# Nanobody variants against a Planctomycetota phosphoesterase

The target was a phosphoesterase from a Planctomycetota bacterium.

Target sequence: MEFVWVVPRSALFPEATPNGFLALEADQLESKLLGPARDEGFFIERRYAETHPEFKQPIPYVAICQEDKVLCLTRLSTQGEKRLHGKKSIGVGGHINPCDQSDGDIFANACHRELHEELILPSDAVLLLTPVGIINDDTSAVGAVHLGLVYRLDASQLNVSIRETDAMAGEFQTLTDLRSLASSPESSFETWSSFLLTSGVLELQTS

Starting nanobody, numbered sequentially: QVQLQESGGGLVQAGGSLRLSCAASGNINSDSQTGWYRQAPGKEREFVAAIKSNGNSFYADSVKGRFTISRDNAKNTVYLQMNSLKPEDTAVYYCASDWYDYWGQGTQVTVSS

The predicted pose of the binder on its target:
Amino acid sequence: MEFVWVVPRSALFPEATPNGFLALEADQLESKLLGPARDEGFFIERRYAETHPEFKQPIPYVAICQEDKVLCLTRLSTQGEKRLHGKKSIGVGGHINPCDQSDGDIFANACHRELHEELILPSDAVLLLTPVGIINDDTSAVGAVHLGLVYRLDASQLNVSIRETDAMAGEFQTLTDLRSLASSPESSFETWSSFLLTSGVLELQTS
Amino acid sequence: QVQLQESGGGLVQAGGSLRLSCAASGNINSDSQTGWYRQAPGKEREFVAAIKSNGNSFYADSVKGRFTISRDNAKNTVYLQMNSLKPEDTAVYYCASDWYDYWGQGTQVTVSS
């Protein structure tokens, strides 16, 4: 049995429920969402959580940035045939697991675990994670049970590579190119990546 | 190591009440969560209720208003008070603790019409 961390929908959205990407500064994200989520969050069995939208599953969703470029990921299929390309994503993350409830912050623990599971990062690297906002999509059954917790990792001083290259391809691409691809009718991006790319939030840099 | 022992199951008529107990022993994590799950014959196991160490409690919609989860920290015991029982509540009820590493053996609840 797999257990995932969930938060009652009413604790996350006591008023209006946003749809798509909502930009939030670190202090607003902390006070409006992360704080209440720590108080009201708990673990339930994953199959139950996936069919009960009265509970939301917070999902760390970390964009890996090098200046104006972002790591674009594509899932690969390797069944003794030619490689097949799946949907594209710019977010690294997944469910918050019971092991993340150890010492420290559950959200930070989950971000770090997911980053090291998917990527090869220098062992002594300091991971500079900046909260960016949230993604909510109640228009699909899958979206209705999840909540994206969006972070940016500044990887400008890091060597980053994909841990499982047979399962995943990765390439840094400019935000301009990625936004154009995500806005196309032929877009191959997963929904959360499309929200994040078309929002323009990752294109806001200190000048 | 944690050991969990459920008790309080049985046969009851629709509209009746039962109180389940989940007694924990061993090296209990102070930050642990305790939950109740149930499995009806031929069905998947489903969430019923959970209580956190801070006292916050959570319920499946199907039992809200009828079931109450509570904790007696002095006895290391979690209770499930089940009121207004219905035939669809018939199941084996399991308690689980310590990030669901530990499960009890289950207790049968049968609600007759």

No binder described here was made or assayed; all structures and binding effects are predictions.

## 1. F58S/Y59K/Y100F

Binder F58 in CDR2 packed against target P8, E40 and F42, while its neighbour Y59 grazed target F55. Y100 in CDR3 contacted target F3 and F43 and hydrogen-bonded to the F43 backbone. The variant was predicted to be far less able to bind.

S58 lost target P8 and E40, and F100 kept its packing without the hydrogen bond. Removing a ring and a hydroxyl probably both hurt, and the starting design remained the parent.

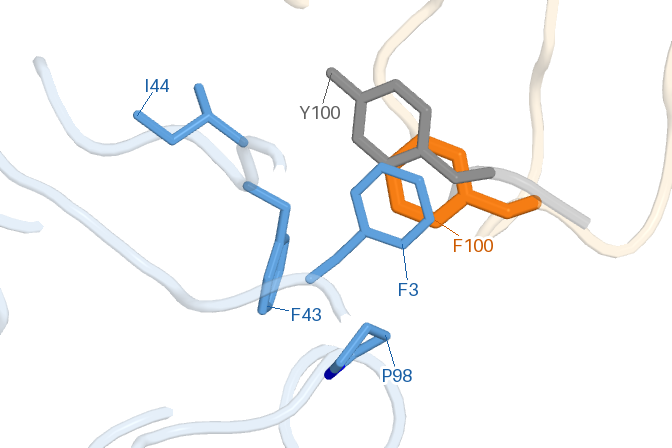
Y100F near target F3 and F43, with the old side chain gray, the new one orange and target residues blue. Throughout, dashed lines are the polar contacts of just the one model drawn; only those that persist from model to model count as bonds in the text.

## 2. K52E/N56Q/Y59R

In CDR2, K52 hydrogen-bonded to the backbone of target R38, D39 and G41, N56 to target D39 and E40, and Y59 made little contact. Computed binding was far weaker than the parent's.

No reliable pose emerged. Glutamate cannot donate lysine's hydrogen bonds and may have been repelled by this acidic patch, although the three substitutions were not separated.

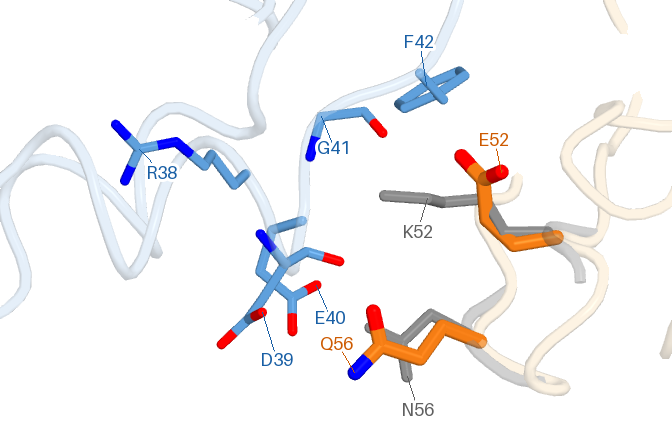
K52E/N56Q laid onto the parent's pose, near target R38 to F42.

## 3. K52M

Besides its hydrogen bonds, binder K52 packed against target G41 and F42. With methionine there, the complex was expected to be much less stable.

The variant could not be placed with confidence. Methionine has similar reach but no charged amine, which suggested that the polar tip of lysine mattered.

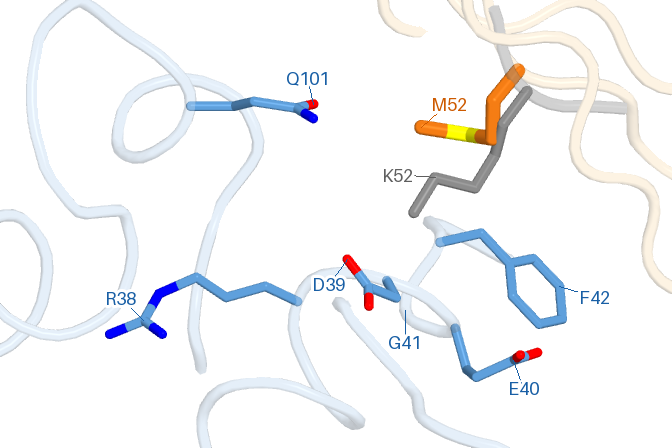
K52M near target R38 to F42.

## 4. T34N

T34 in CDR1 had no consistent contact with the target. Asparagine was predicted to leave the binder better able to bind, and the variant became the parent.

N34 made no steady contact either, and framework W103 lost its packing on target M1. The contacts did not explain the gain.

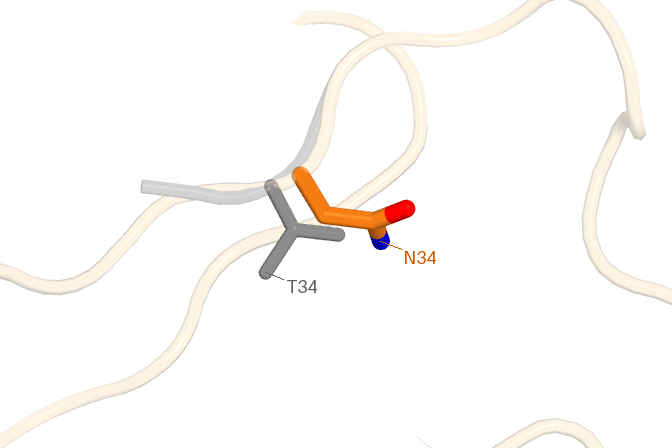
T34N, with no target residue close enough to be drawn.

## 5. K52S

Serine replaced the binder lysine that reached the target backbone at R38, D39 and G41. Modelled binding fell far below that of the parent.

No dependable pose was obtained. Serine can donate a hydrogen bond, but it is uncharged and was probably too short to stand in for lysine.

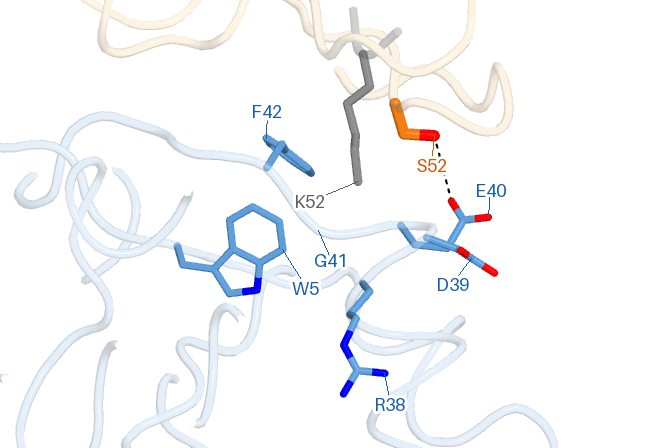
K52S near target R38 to F42.

## 6. Q33E/F58Y/D101K

Q33 in CDR1 packed on target F42 and F43 and hydrogen-bonded to the F43 backbone. Binder F58 lay against target P8, E40 and F42, whereas D101 in CDR3 had no steady contact. The substitutions were predicted to stabilize the complex, and all three joined T34N in the parent.

Y58 preserved the ring's packing and added hydrogen bonds to target E40 and its backbone. E33 kept the glutamine's contacts, and K101 made no steady ones. Binder W103 regained target M1, while K52 lost its bond to target D39. The new hydroxyl was a plausible source of the gain, but no variant isolated it.

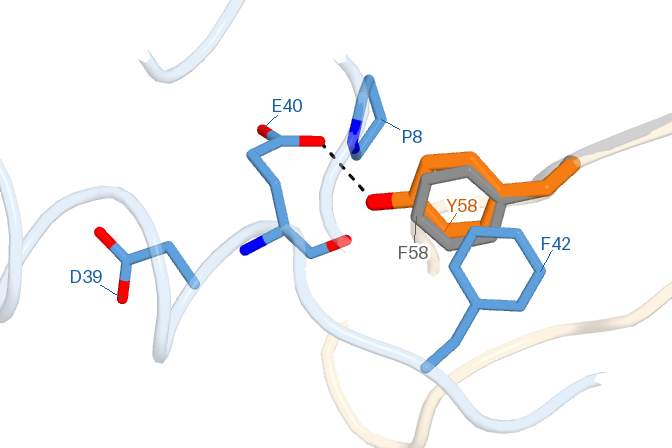
F58Y near target P8, E40 and F42.

## 7. A50Y/K52D/Y58T

All three CDR2 residues packed on target F42; K52 also hydrogen-bonded to target R38 and G41, and Y58 to target E40. The variant was predicted to bind far less well.

Its placement was uncertain. Tyrosine may have crowded position 50, while aspartate brought negative charge to an acidic patch and threonine removed a ring.

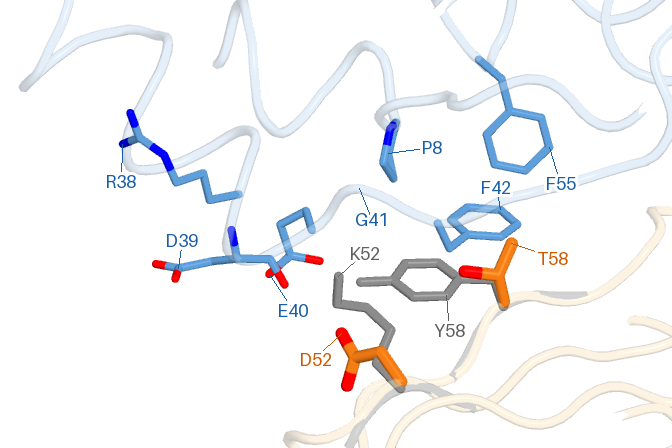
K52D/Y58T laid onto the parent's pose, near target P8, R38 to F42 and F55.

## 8. K52I

The parent's K52 combined two bonds to the target backbone with packing on target E40, G41 and F42. Computed binding with isoleucine was weaker.

I52 still touched target E40 and F42 but formed no hydrogen bonds, and binder Y58 lost its packing and backbone bond at target E40. Nonpolar contact apparently replaced only part of lysine's role. Why isoleucine retained a pose when methionine had not was unclear, and their parents differed.

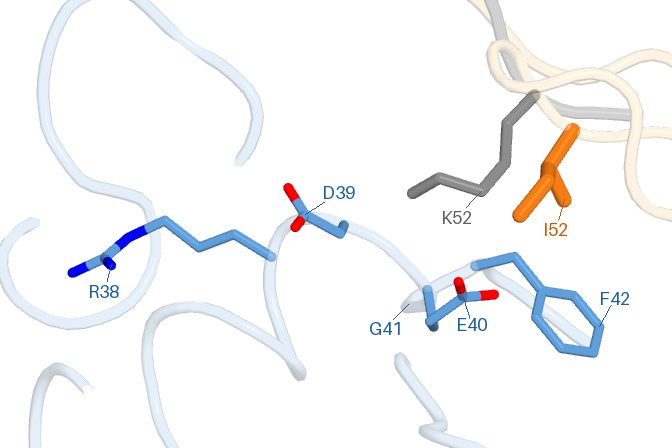
K52I near target R38 to F42.

## 9. A50G/K52G/N56I

Binder A50 rested on target F42, and K52 and N56 formed hydrogen bonds along target R38 to G41. After substitution, the complex was expected to be far less stable.

No trustworthy pose was found. The loss of both polar side chains was a likely cause, and two glycines may also have loosened CDR2.

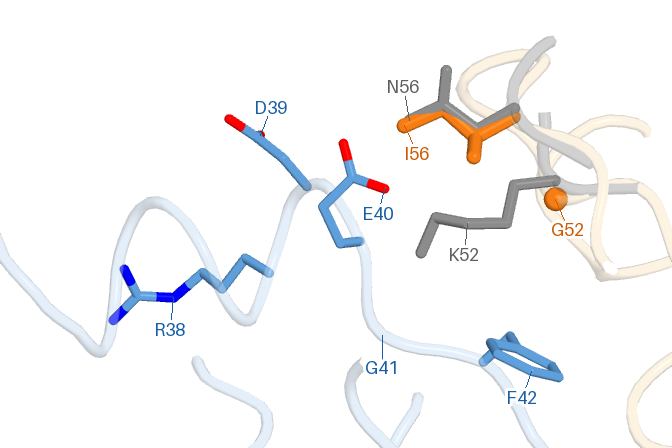
K52G/N56I laid onto the parent's pose, near target R38 to F42.

## 10. Y100M

Binder Y100 packed on target F3 and F43 and bonded to the F43 backbone. Methionine was predicted to leave the binder much less able to bind.

M100 touched only target F3. This single substitution suggested that engaging target F43 through both a ring and a hydroxyl was important.

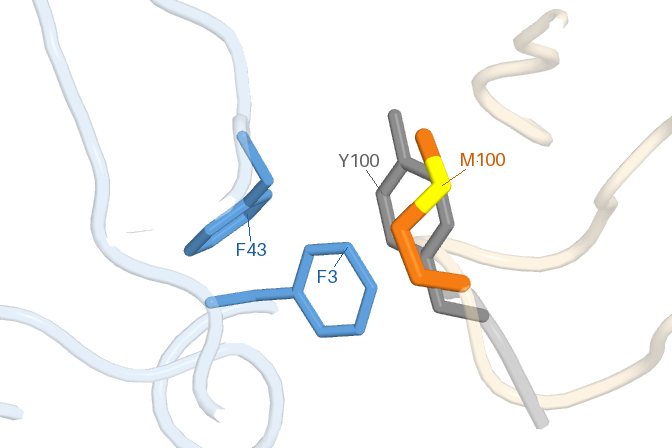
Y100M near target F3 and F43.

## 11. Y58K/Y59R/W99G

Binder Y58 contacted target P8, E40 and F42, and Y59 brushed target Y48 and F55. W99 in CDR3 packed on target F43 and Q101. Modelled binding was far weaker than the parent's.

The pose was unresolved. Losing aromatic packing in two loops probably contributed, although no single substitution could be blamed.

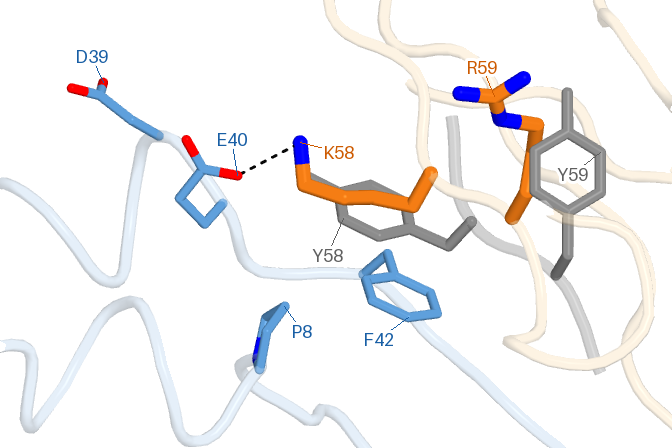
Y58K/Y59R near target P8, D39, E40 and F42.

## 12. Y58R

Binder Y58 hydrogen-bonded to target E40 and packed against target P8 and F42. With arginine in its place, the predicted complex was much less stable.

No convincing pose remained. Arginine could in principle pair with target E40, but this site appeared to favor an aromatic ring over complementary charge.

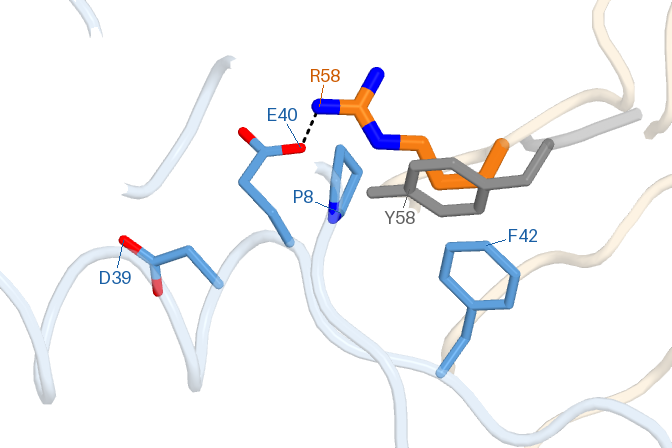
Y58R near target P8, D39, E40 and F42.

## 13. Y59P/W99S/Y100L

Binder Y59 lay at the edge of the interface, while W99 and Y100 both packed on target F43. The variant was predicted to be far less able to bind.

S99 gained a hydrogen bond to target Q101, and L100 still touched target F3 and F43 but lost the backbone bond. P59 had no steady contact, and binder K52 released target R38. New hydrogen bonds, here and elsewhere, apparently could not offset smaller CDR3 side chains and possible strain from proline.

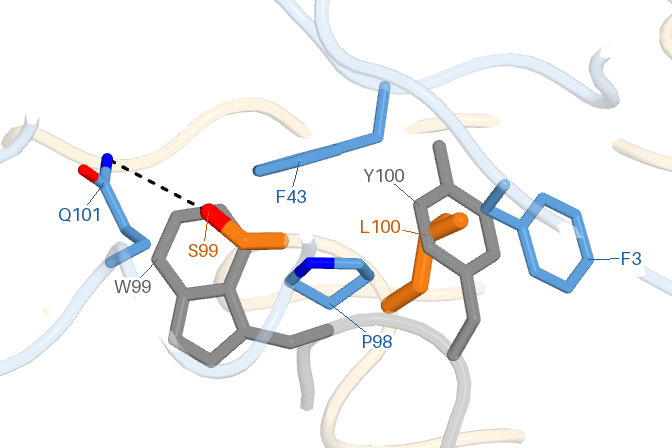
W99S/Y100L near target F3, F43, P98 and Q101.

## 14. A50L/Y58E/Y100S

Binder A50 and Y58 contacted target F42, Y58 also bonded to target E40, and Y100 engaged target F3 and F43. Computed binding was far below the parent's.

The variant had no well-defined pose. Removing both tyrosines and introducing an acid near target E40 were likely liabilities, and the effect of leucine could not be separated.

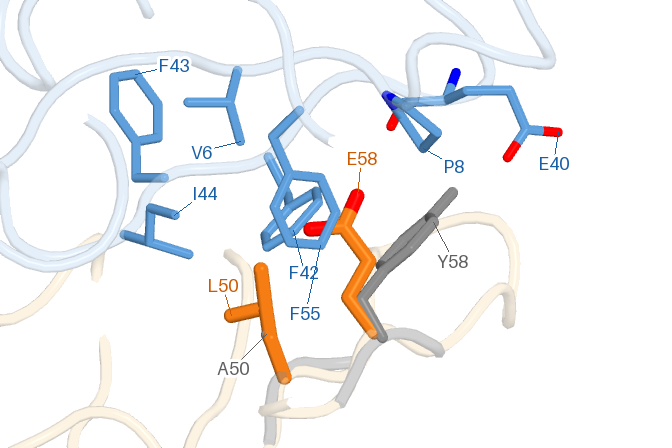
A50L/Y58E laid onto the parent's pose, near target P8, E40, F42 and F43.

## 15. Y58L/Y59F/Y100S

Binder Y58 and Y100 hydrogen-bonded to target E40 and F43, respectively, while Y59 made only marginal contact. The substitutions were expected to destabilize the complex greatly.

L58 packed on target F42 and F55 but lost target P8 and E40, and S100 touched only target F3. Neither hydrophobicity at 58 nor a short hydroxyl-bearing side chain at 100 seemed sufficient to replace tyrosine.

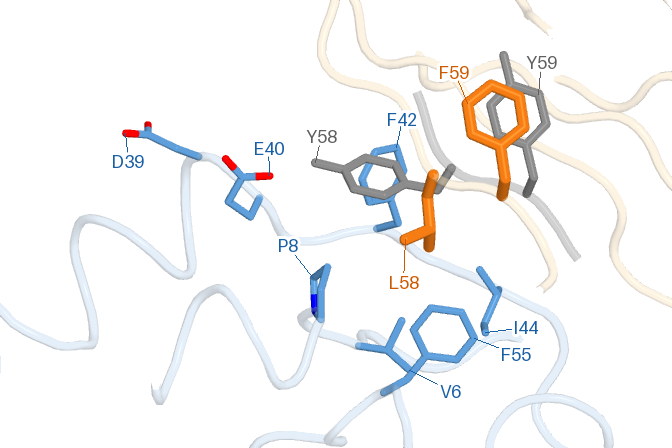
Y58L/Y59F near target P8, E40, F42 and F55.

## Final design and target preferences

The best design was variant 6, carrying Q33E/T34N/F58Y/D101K. It had a confidently modelled interface and was predicted to bind far better than the starting nanobody.

Final sequence: QVQLQESGGGLVQAGGSLRLSCAASGNINSDSENGWYRQAPGKEREFVAAIKSNGNSYYADSVKGRFTISRDNAKNTVYLQMNSLKPEDTAVYYCASDWYKYWGQGTQVTVSS

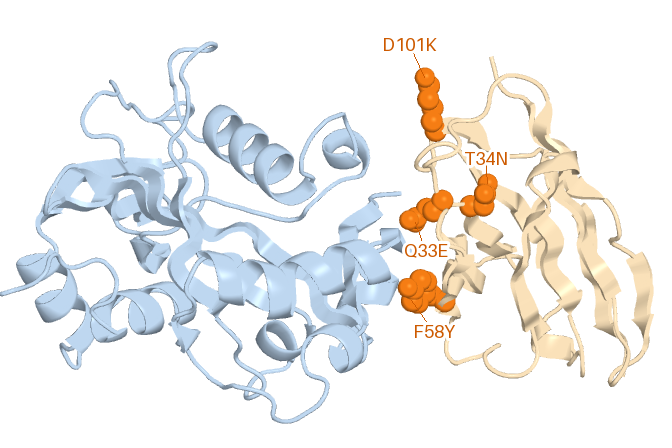
The final complex, with the target pale blue, the binder pale orange and the side chains that differ from the start as orange spheres.

The predictions favored a binder that packs around target F42 and F43 while hydrogen-bonding to the nearby backbone. Single substitutions gave the clearest support to K52, whose long, charged side chain reached target R38 and G41; Y58, which covered target P8 and F42 and bonded to target E40; and Y100, which joined packing on target F3 and F43 with a backbone bond. N34 was also favored, for reasons the contacts did not reveal, while E33 and K101 were assessed only together with Y58.

Small A50, polar N56 and aromatic W99 appeared worth retaining, although they were changed only in combination. Framework Y37, E44, R45, F47 and W103 supplied further contacts, including a salt bridge from binder E44 to target R47, but were never varied. The predictions argued against replacing K52 with acidic, short or nonpolar residues, and against non-aromatic side chains at binder positions 58 and 100.